The target is FAD assembly factor SdhE.

Target sequence: MIVETSEARLKRMRMRSWRRGTKEMDLILGPWADEMLASLDEATLTLYDALLEENDQDLYLWVSGALPCPEVYAELLTTIAHFARSRHLNVRA

Starting minibinder sequence: SSGLSESEKSAKKILKAQKLMKKALKKAKKKGEYDEDDLDKIIEALEGLSEQTLYFLALMFKLRVEDEGLSEKVFEIFMKKLKKLKKKQ

Modelled complex:
């Protein structure tokens, strides 16, 4: 798809982050995307776009640490998981 | 032997816990009150999981309590049971 602009890409990726198959995945990916997408370098943005195509059960297990994720996603998923824990468990510092 | 790695055993426990959480909290919303036996079943499924994984699942439980519009007390009771599980481990 060579006609997608950079703005359309970010908008699509933000939408895809919030519209998952489970509430948990919405709340893990959505807030992270809202905060981070606009600041990601191209390589990381491309990697996250690929991550968005993975199914929710795999994402859930990878983020939980229950299963090893594909190595290419390891650093990105660690960052996402850390963000989620910081926002939801530690909101009352 | 079972042929399951430690990671695969953990994944089975997490997916079981996810299903139990969903079922228990939808039932609680329908009845207007939580069933303590349902919470105990969830906690039992979490036995043997690492502390990092237990914190992740506590987050997931909290999110579902909020999504179903249930009292924060349900999460507080769950956390008390989870802390007891951690002490046993």
């Amino acid at each position: 798809m060579i006609v997608e602009t950079s703005e359309a890409r970010l908008k699509r990726m933000r939408m895809r982050s919030w519209r998952r198959g489970t509430k948990e995945m919405d709340l893990i990916l959505g807030p992270w995307a809202d905060e981070m997408l606009a600041s990601l370098d191209e390589a990381t943005l491309t990697l996250y776009d690929a991550l968005l195509e993975e199914n929710d059960q795999d994402l859930y297990l990878w983020v939980s640490g229950a299963l090893p994720c594909p190595e290419v996603y390891a650093e990105l998923l660690t960052t996402i998981a850390h963000f989620a824990r910081s926002r939801h468990l530690n909101v009352r510092a | 032997s079972s042929g399951l790695s430690e990671s695969e055993k953990s994944a089975k426990k997490i997916l079981k816990a996810q299903k139990l959480m969903k079922k228990a909290l939808k039932k609680a919303k329908k009845k207007g009150e939580y069933d303590e036996d349902d919470l105990d079943k969830i906690i039992e499924a979490l036995e043997g999981l690492s502390e990092q994984t237990l914190y992740f699942l506590a987050l997931m439980f909290k999110l579902r309590v909020e999504d179903e519009g249930l009292s924060e007390k349900v999460f507080e009771i769950f956390m008390k049971k989870l802390k007891k599980l951690k002490k046993k481990q």

Every structure and every effect on binding reported here is computed rather than measured.

## Mutant 1: Y55F

The predicted affinity of Y55F comes out far ahead of the starting design's. On binder helix 3, Y55 only grazes target L89, whereas F55 packs against target A84, R85 and H88. Removing the hydroxyl probably lets the ring settle there without burying a polar group. Binder S7, S10 and Q52 gain contacts, while L15, Q18 and L59 lose some. Y55F is carried forward.

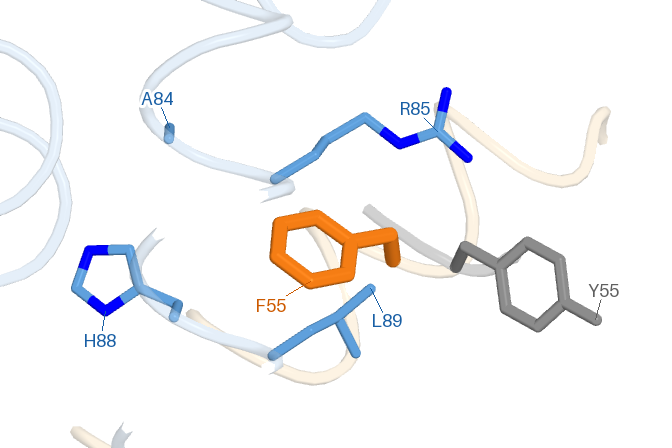
Y55F, with the old side chain in gray, the new one in orange, and target A84, R85, H88 and L89 in blue. These views use one predicted model apiece and draw its polar contacts as dashes; a bond that most other predictions lack is treated as absent in the text.

## Mutant 2: Q18R+E66G

Q18R+E66G is predicted to bind much more loosely than the best design so far. On binder helix 1, Q18 hydrogen-bonds to target Q57, whereas R18 lies against target Y60. Binder Q52 also loses target V63 and S64. Binder position 66 has no stable contact either way, but glycine may destabilize helix 3. Either mutation could be responsible.

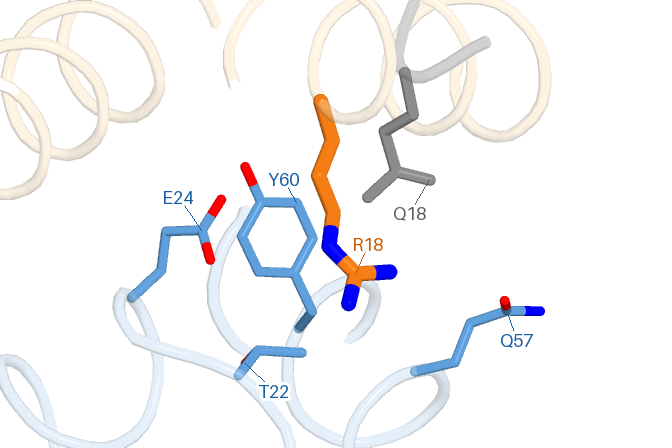
Q18R with target T22, E24, Q57 and Y60.

## Mutant 3: S10Y

In the model, S10Y looks like a much worse binder than the best design so far. Both side chains at this helix 1 position rest on target A66, so the ring finds no new partner, and binder I14 loses target Y60. The added bulk may disturb how the helix sits.

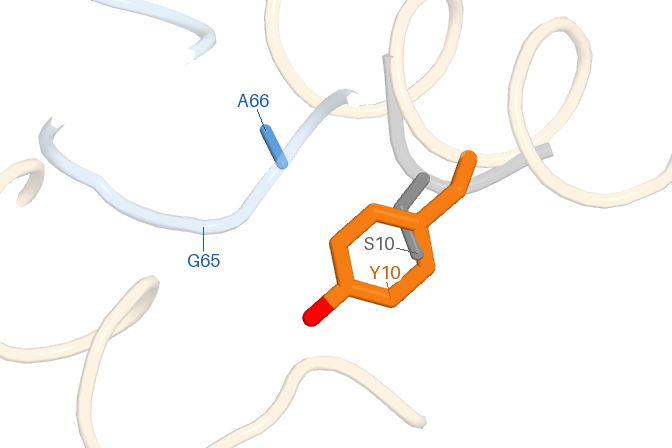
S10Y beside target G65 and A66.

## Mutant 4: F55G

Computationally, F55G binds unfavorably compared with the best design so far. The ring's packing against target A84, R85 and H88 gives way to glancing contacts with R85, V91 and A93. Binder L15 and Q18 gain contacts, but these apparently cannot make up for the missing side chain and the contacts lost by binder S7, S10 and Q52.

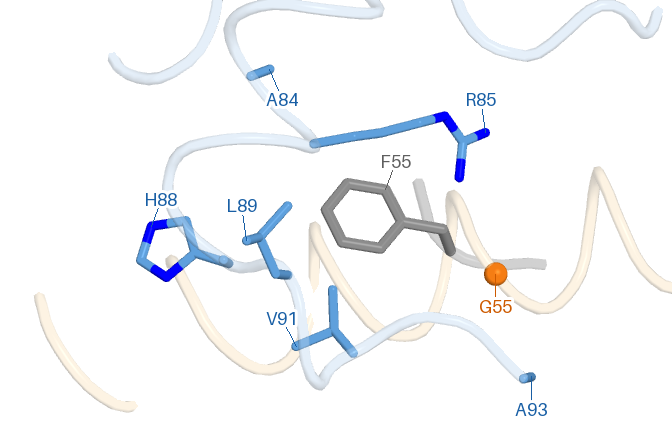
F55G with target A84, R85, H88, L89, V91 and A93.

## Mutant 5: K62W

Set against the best design so far, K62W comes out far behind in predicted affinity. Binder K62, on helix 3, has no persistent target contact, and the mutant cannot be placed reliably on the target. The contacts therefore do not explain the loss.

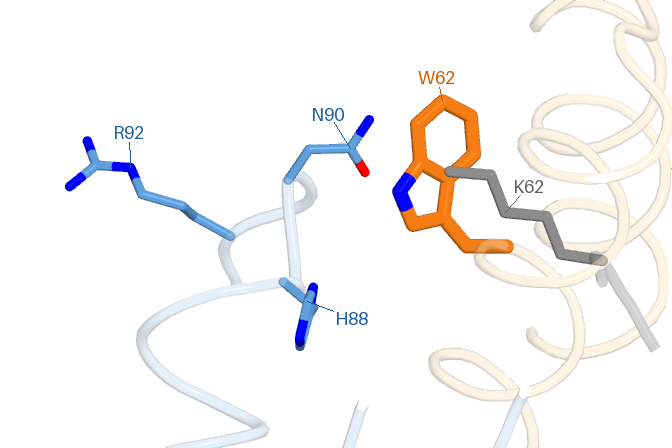
K62W near target H88, N90 and R92.

## Mutant 6: L15Y+L59Y

L15Y+L59Y is expected to bind far more loosely than the best design so far. Binder L15 (helix 1) packs against target Q57, and binder L59 (helix 3) against target H88. The mutant's binding mode is uncertain. One or both tyrosines may be too large for sites that accommodate leucine.

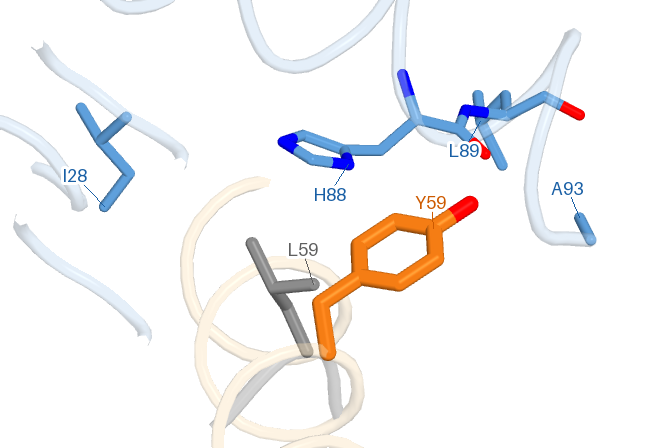
L59Y, superposed on the earlier design's pose, with target I28, H88, L89 and A93.

## Mutant 7: L57K

As modelled, L57K looks like a far poorer binder than the best design so far. Binder L57, on helix 3, hydrogen-bonds to target Y60 through its backbone, and no dependable pose emerges with lysine. A long, charged side chain may be hard to accommodate so close to the target.

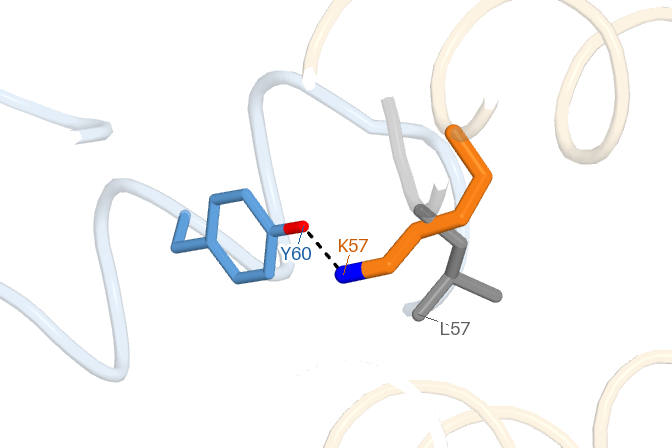
L57K beside target Y60.

## Mutant 8: A11N

The computed binding of A11N compares very unfavorably with that of the best design so far. On binder helix 1, A11 lightly brushes target L61, A66 and L67, and N11 packs against L67. These neighbors are all nonpolar, so the amide probably sheds water without gaining a hydrogen bond in return.

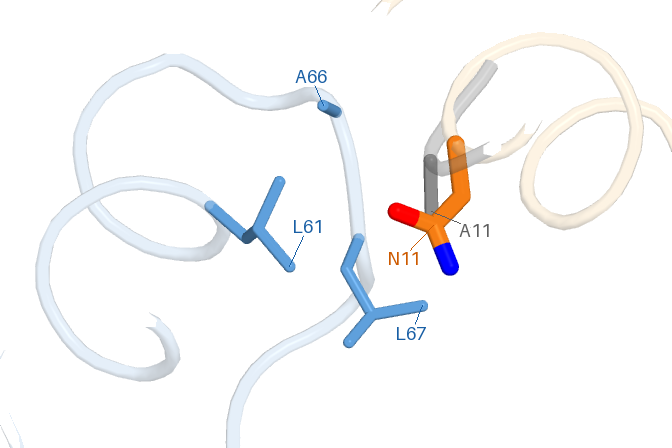
A11N with target L61, A66 and L67.

## Mutant 9: S7F

In predicted affinity, S7F comes out about even with the best design so far. Binder S7, on helix 1, touches target P68. F7 reaches target L67 as well, and binder A58 gains target V91. The extra nonpolar contact brings no clear benefit, and the mutation is not kept.

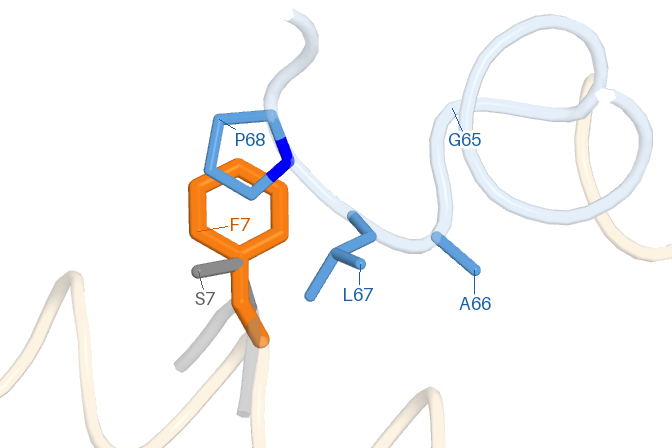
S7F alongside target G65, A66, L67 and P68.

## Mutant 10: Q18Y+F56A

Q18Y+F56A is predicted to bind much less tightly than the best design so far. Binder F56, on helix 3, nestles among target I28, Y60, V63, S64, A81, A84 and R85, while binder Q18 hydrogen-bonds to target Q57. The mutant's placement is unresolved. Emptying the phenylalanine's pocket is a plausible cause, although Q18Y may contribute.

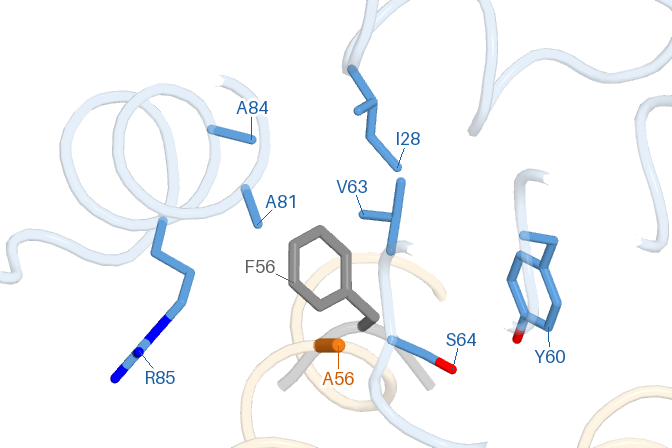
F56A among target I28, Y60, V63, S64, A81, A84 and R85.

## Mutant 11: I14S+F55E

I14S+F55E looks like a worse binder than the best design so far in the prediction. Binder I14, on helix 1, packs against target Y60, L61 and A66, whereas S14 offers only a backbone hydrogen bond to Y60. Binder E55 merely skims target R85, and binder Q52 and T53 lose hydrogen bonds to the target backbone. Both mutations remove hydrophobic packing, and their effects cannot be separated.

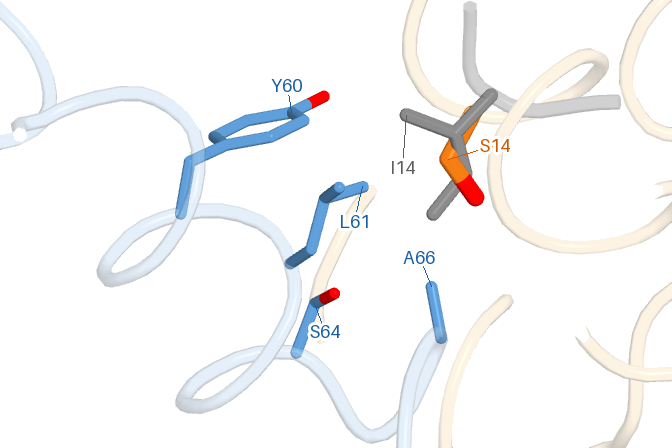
I14S with target Y60, L61, S64 and A66.

## Mutant 12: Q18H

Computationally, Q18H binds far less favorably than the best design so far. The hydrogen bond to target Q57 is replaced by packing against target Y60, and binder F55 loses target A84. Arginine makes the same exchange at position 18 in mutant 2, which suggests that the glutamine's hydrogen bond is worth more than contact with the ring.

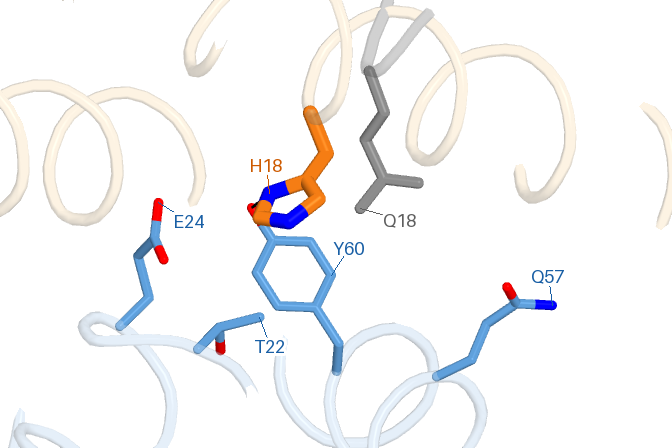
Q18H near target T22, E24, Q57 and Y60.

## Mutant 13: L57A

The modelled affinity of L57A, set against the best design so far, comes out ahead. The backbone hydrogen bond to target Y60 persists, and target A66 now meets binder T53 instead of I14. Because position 57 binds through its main chain, a small, helix-favoring residue may seat helix 3 better than leucine or lysine does. L57A is carried forward with Y55F.

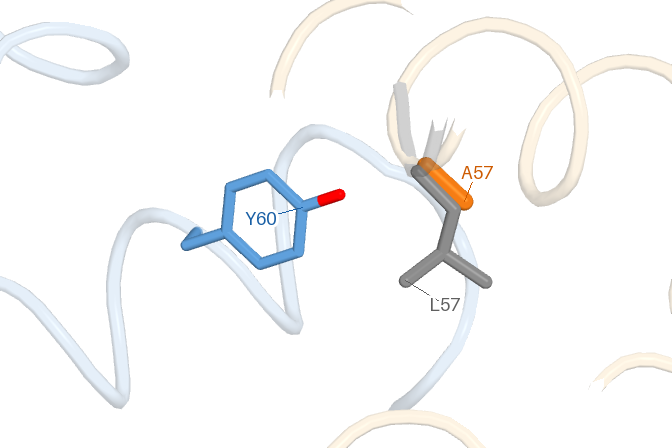
L57A next to target Y60.

## Mutant 14: F56Y

F56Y is expected to bind much more loosely than the best design so far. Binder Y56 gains a hydrogen bond to the backbone of target A81 but loses the phenylalanine's contacts with target I28, Y60 and A84. Binder F55 also loses A84. Accommodating the hydroxyl seems to draw the ring away from part of its pocket.

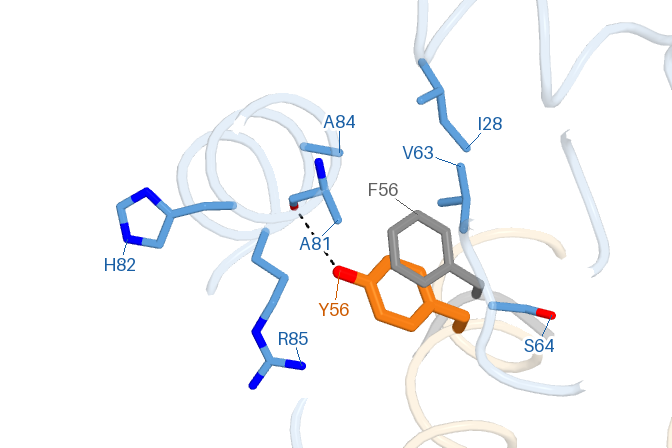
F56Y among target I28, V63, S64, A81, A84 and R85.

## Mutant 15: F55P

In the model, F55P looks like a far weaker binder than the best design so far. Binder F55 packs against target A84, R85, H88, V91 and R92, whereas P55 hardly reaches target L89, and the binder shifts on the target. Besides removing the aromatic ring, proline lacks a backbone amide hydrogen and may distort helix 3.

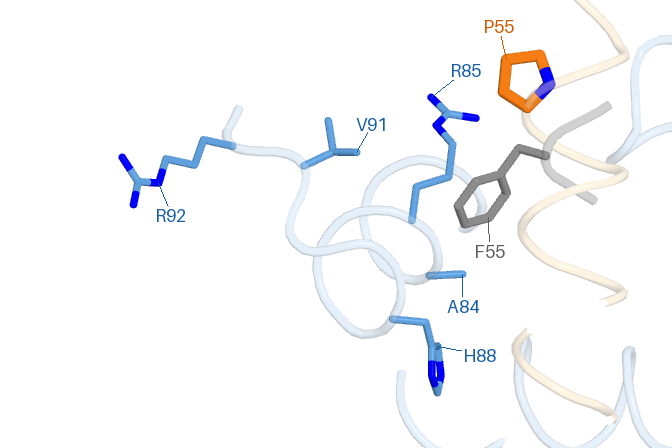
F55P with target A84, R85, H88, V91 and R92.

## Mutant 16: K86L

The computed binding of K86L is much less favorable than that of the best design so far. Binder K86, on helix 4, rests against target A93, while L86 has no lasting contact. Binder S7 loses target L67 and P68, and binder I14 loses target L61. This distant rearrangement may matter more than the local change.

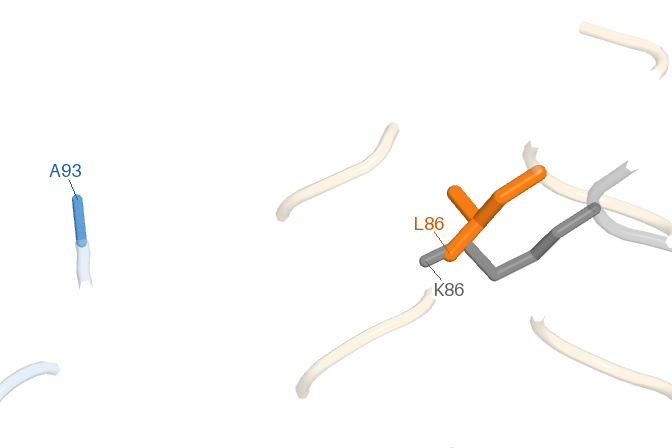
K86L near target A93.

## Mutant 17: L63T+D67E

In predicted affinity, L63T+D67E comes out ahead of the best design so far. On binder helix 3, T63 keeps the leucine's packing against target K23 and E24, gives up L27 and adds a hydrogen bond to E24. The salt bridge from binder D67 to target K23 fades to a marginal contact with E67. Binder A11 gains a main-chain hydrogen bond with target A66 and packing against L67. The hydroxyl–carboxylate pairing may help, but neither mutation is tested alone. Both are carried forward.

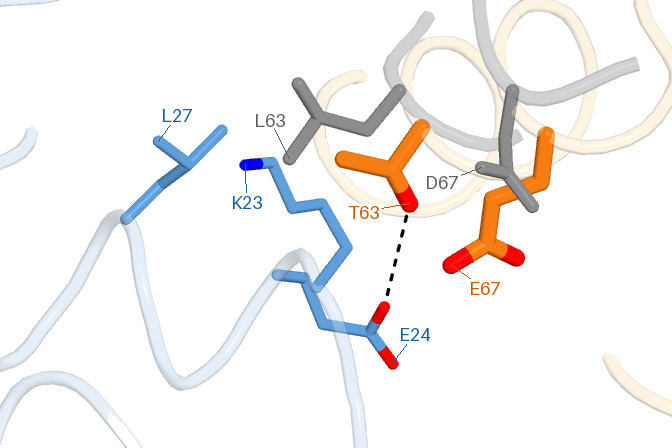
L63T+D67E with target K23, E24 and L27.

## Mutant 18: K62E

K62E is predicted to be roughly indistinguishable from the best design so far. Binder K62 only grazes target N90 and V91, and E62 is similarly marginal at target H88 and R92. Charge appears to matter little at this edge of the interface, and the mutation is not kept.

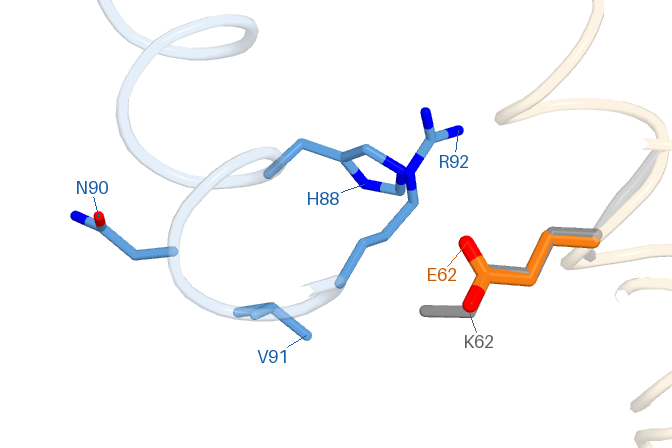
K62E near target H88, N90, V91 and R92.

## Mutant 19: K86A

As modelled, K86A looks like neither a better nor a worse binder than the best design so far. Binder K86 has no stable contact in this background, and A86 packs against target A93. Lysine thus seems dispensable, so the loss with K86L may reflect leucine itself or the earlier background. K86A is not kept.

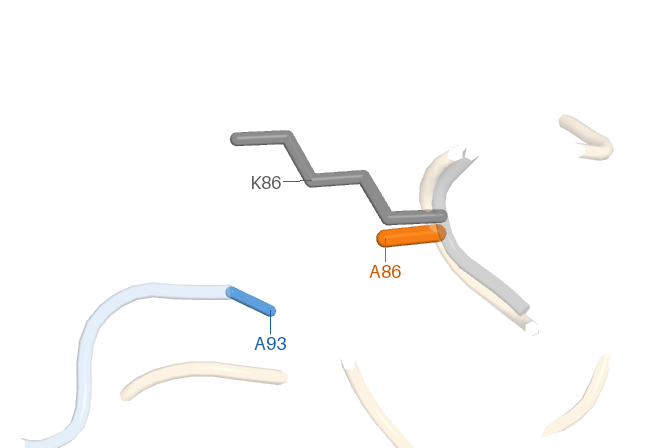
K86A beside target A93.

## Final design and target preferences

The best design overall carries Y55F+L57A+L63T+D67E. It is predicted to bind far better than the starting design, and its interface is modelled with confidence.

Final sequence: SSGLSESEKSAKKILKAQKLMKKALKKAKKKGEYDEDDLDKIIEALEGLSEQTLFFAALMFKTRVEEEGLSEKVFEIFMKKLKKLKKKQ

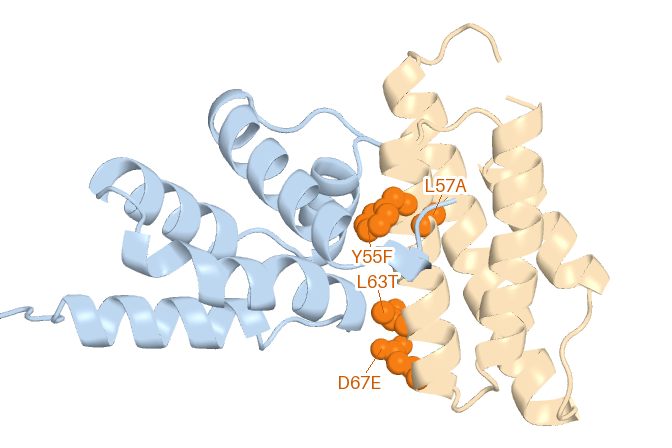
The final complex, with the target in pale blue, the binder in pale orange and the side chains that differ from the start as orange spheres.

The predictions favor an interface centered on two phenylalanines in binder helix 3. F56 fills the pocket lined by target I28, Y60, V63, S64, A81, A84 and R85, and F55 covers target A84, R85, H88 and V91. Alanine is preferred beside them at position 57. Polar contacts flank this core: binder Q52 and T53 hydrogen-bond to the backbone of target V63 and S64, and binder T63 and R64 engage target E24. The threonine is supported only together with E67.

On binder helix 1, the predictions favor small residues at positions 10 and 11 against the target's A66–L67 loop, glutamine at 18 to pair with target Q57, and probably a hydrophobic residue at 14 against target Y60 and L61.

They disfavor tyrosine in place of either phenylalanine, glycine or proline at binder position 55, lysine at 57, tyrosine at 10, asparagine at 11 and histidine at 18. The peripheral binder positions 7, 62 and 86 tolerate some substitutions without predicted gain, but tryptophan at 62 and leucine at 86 are expected to weaken binding sharply.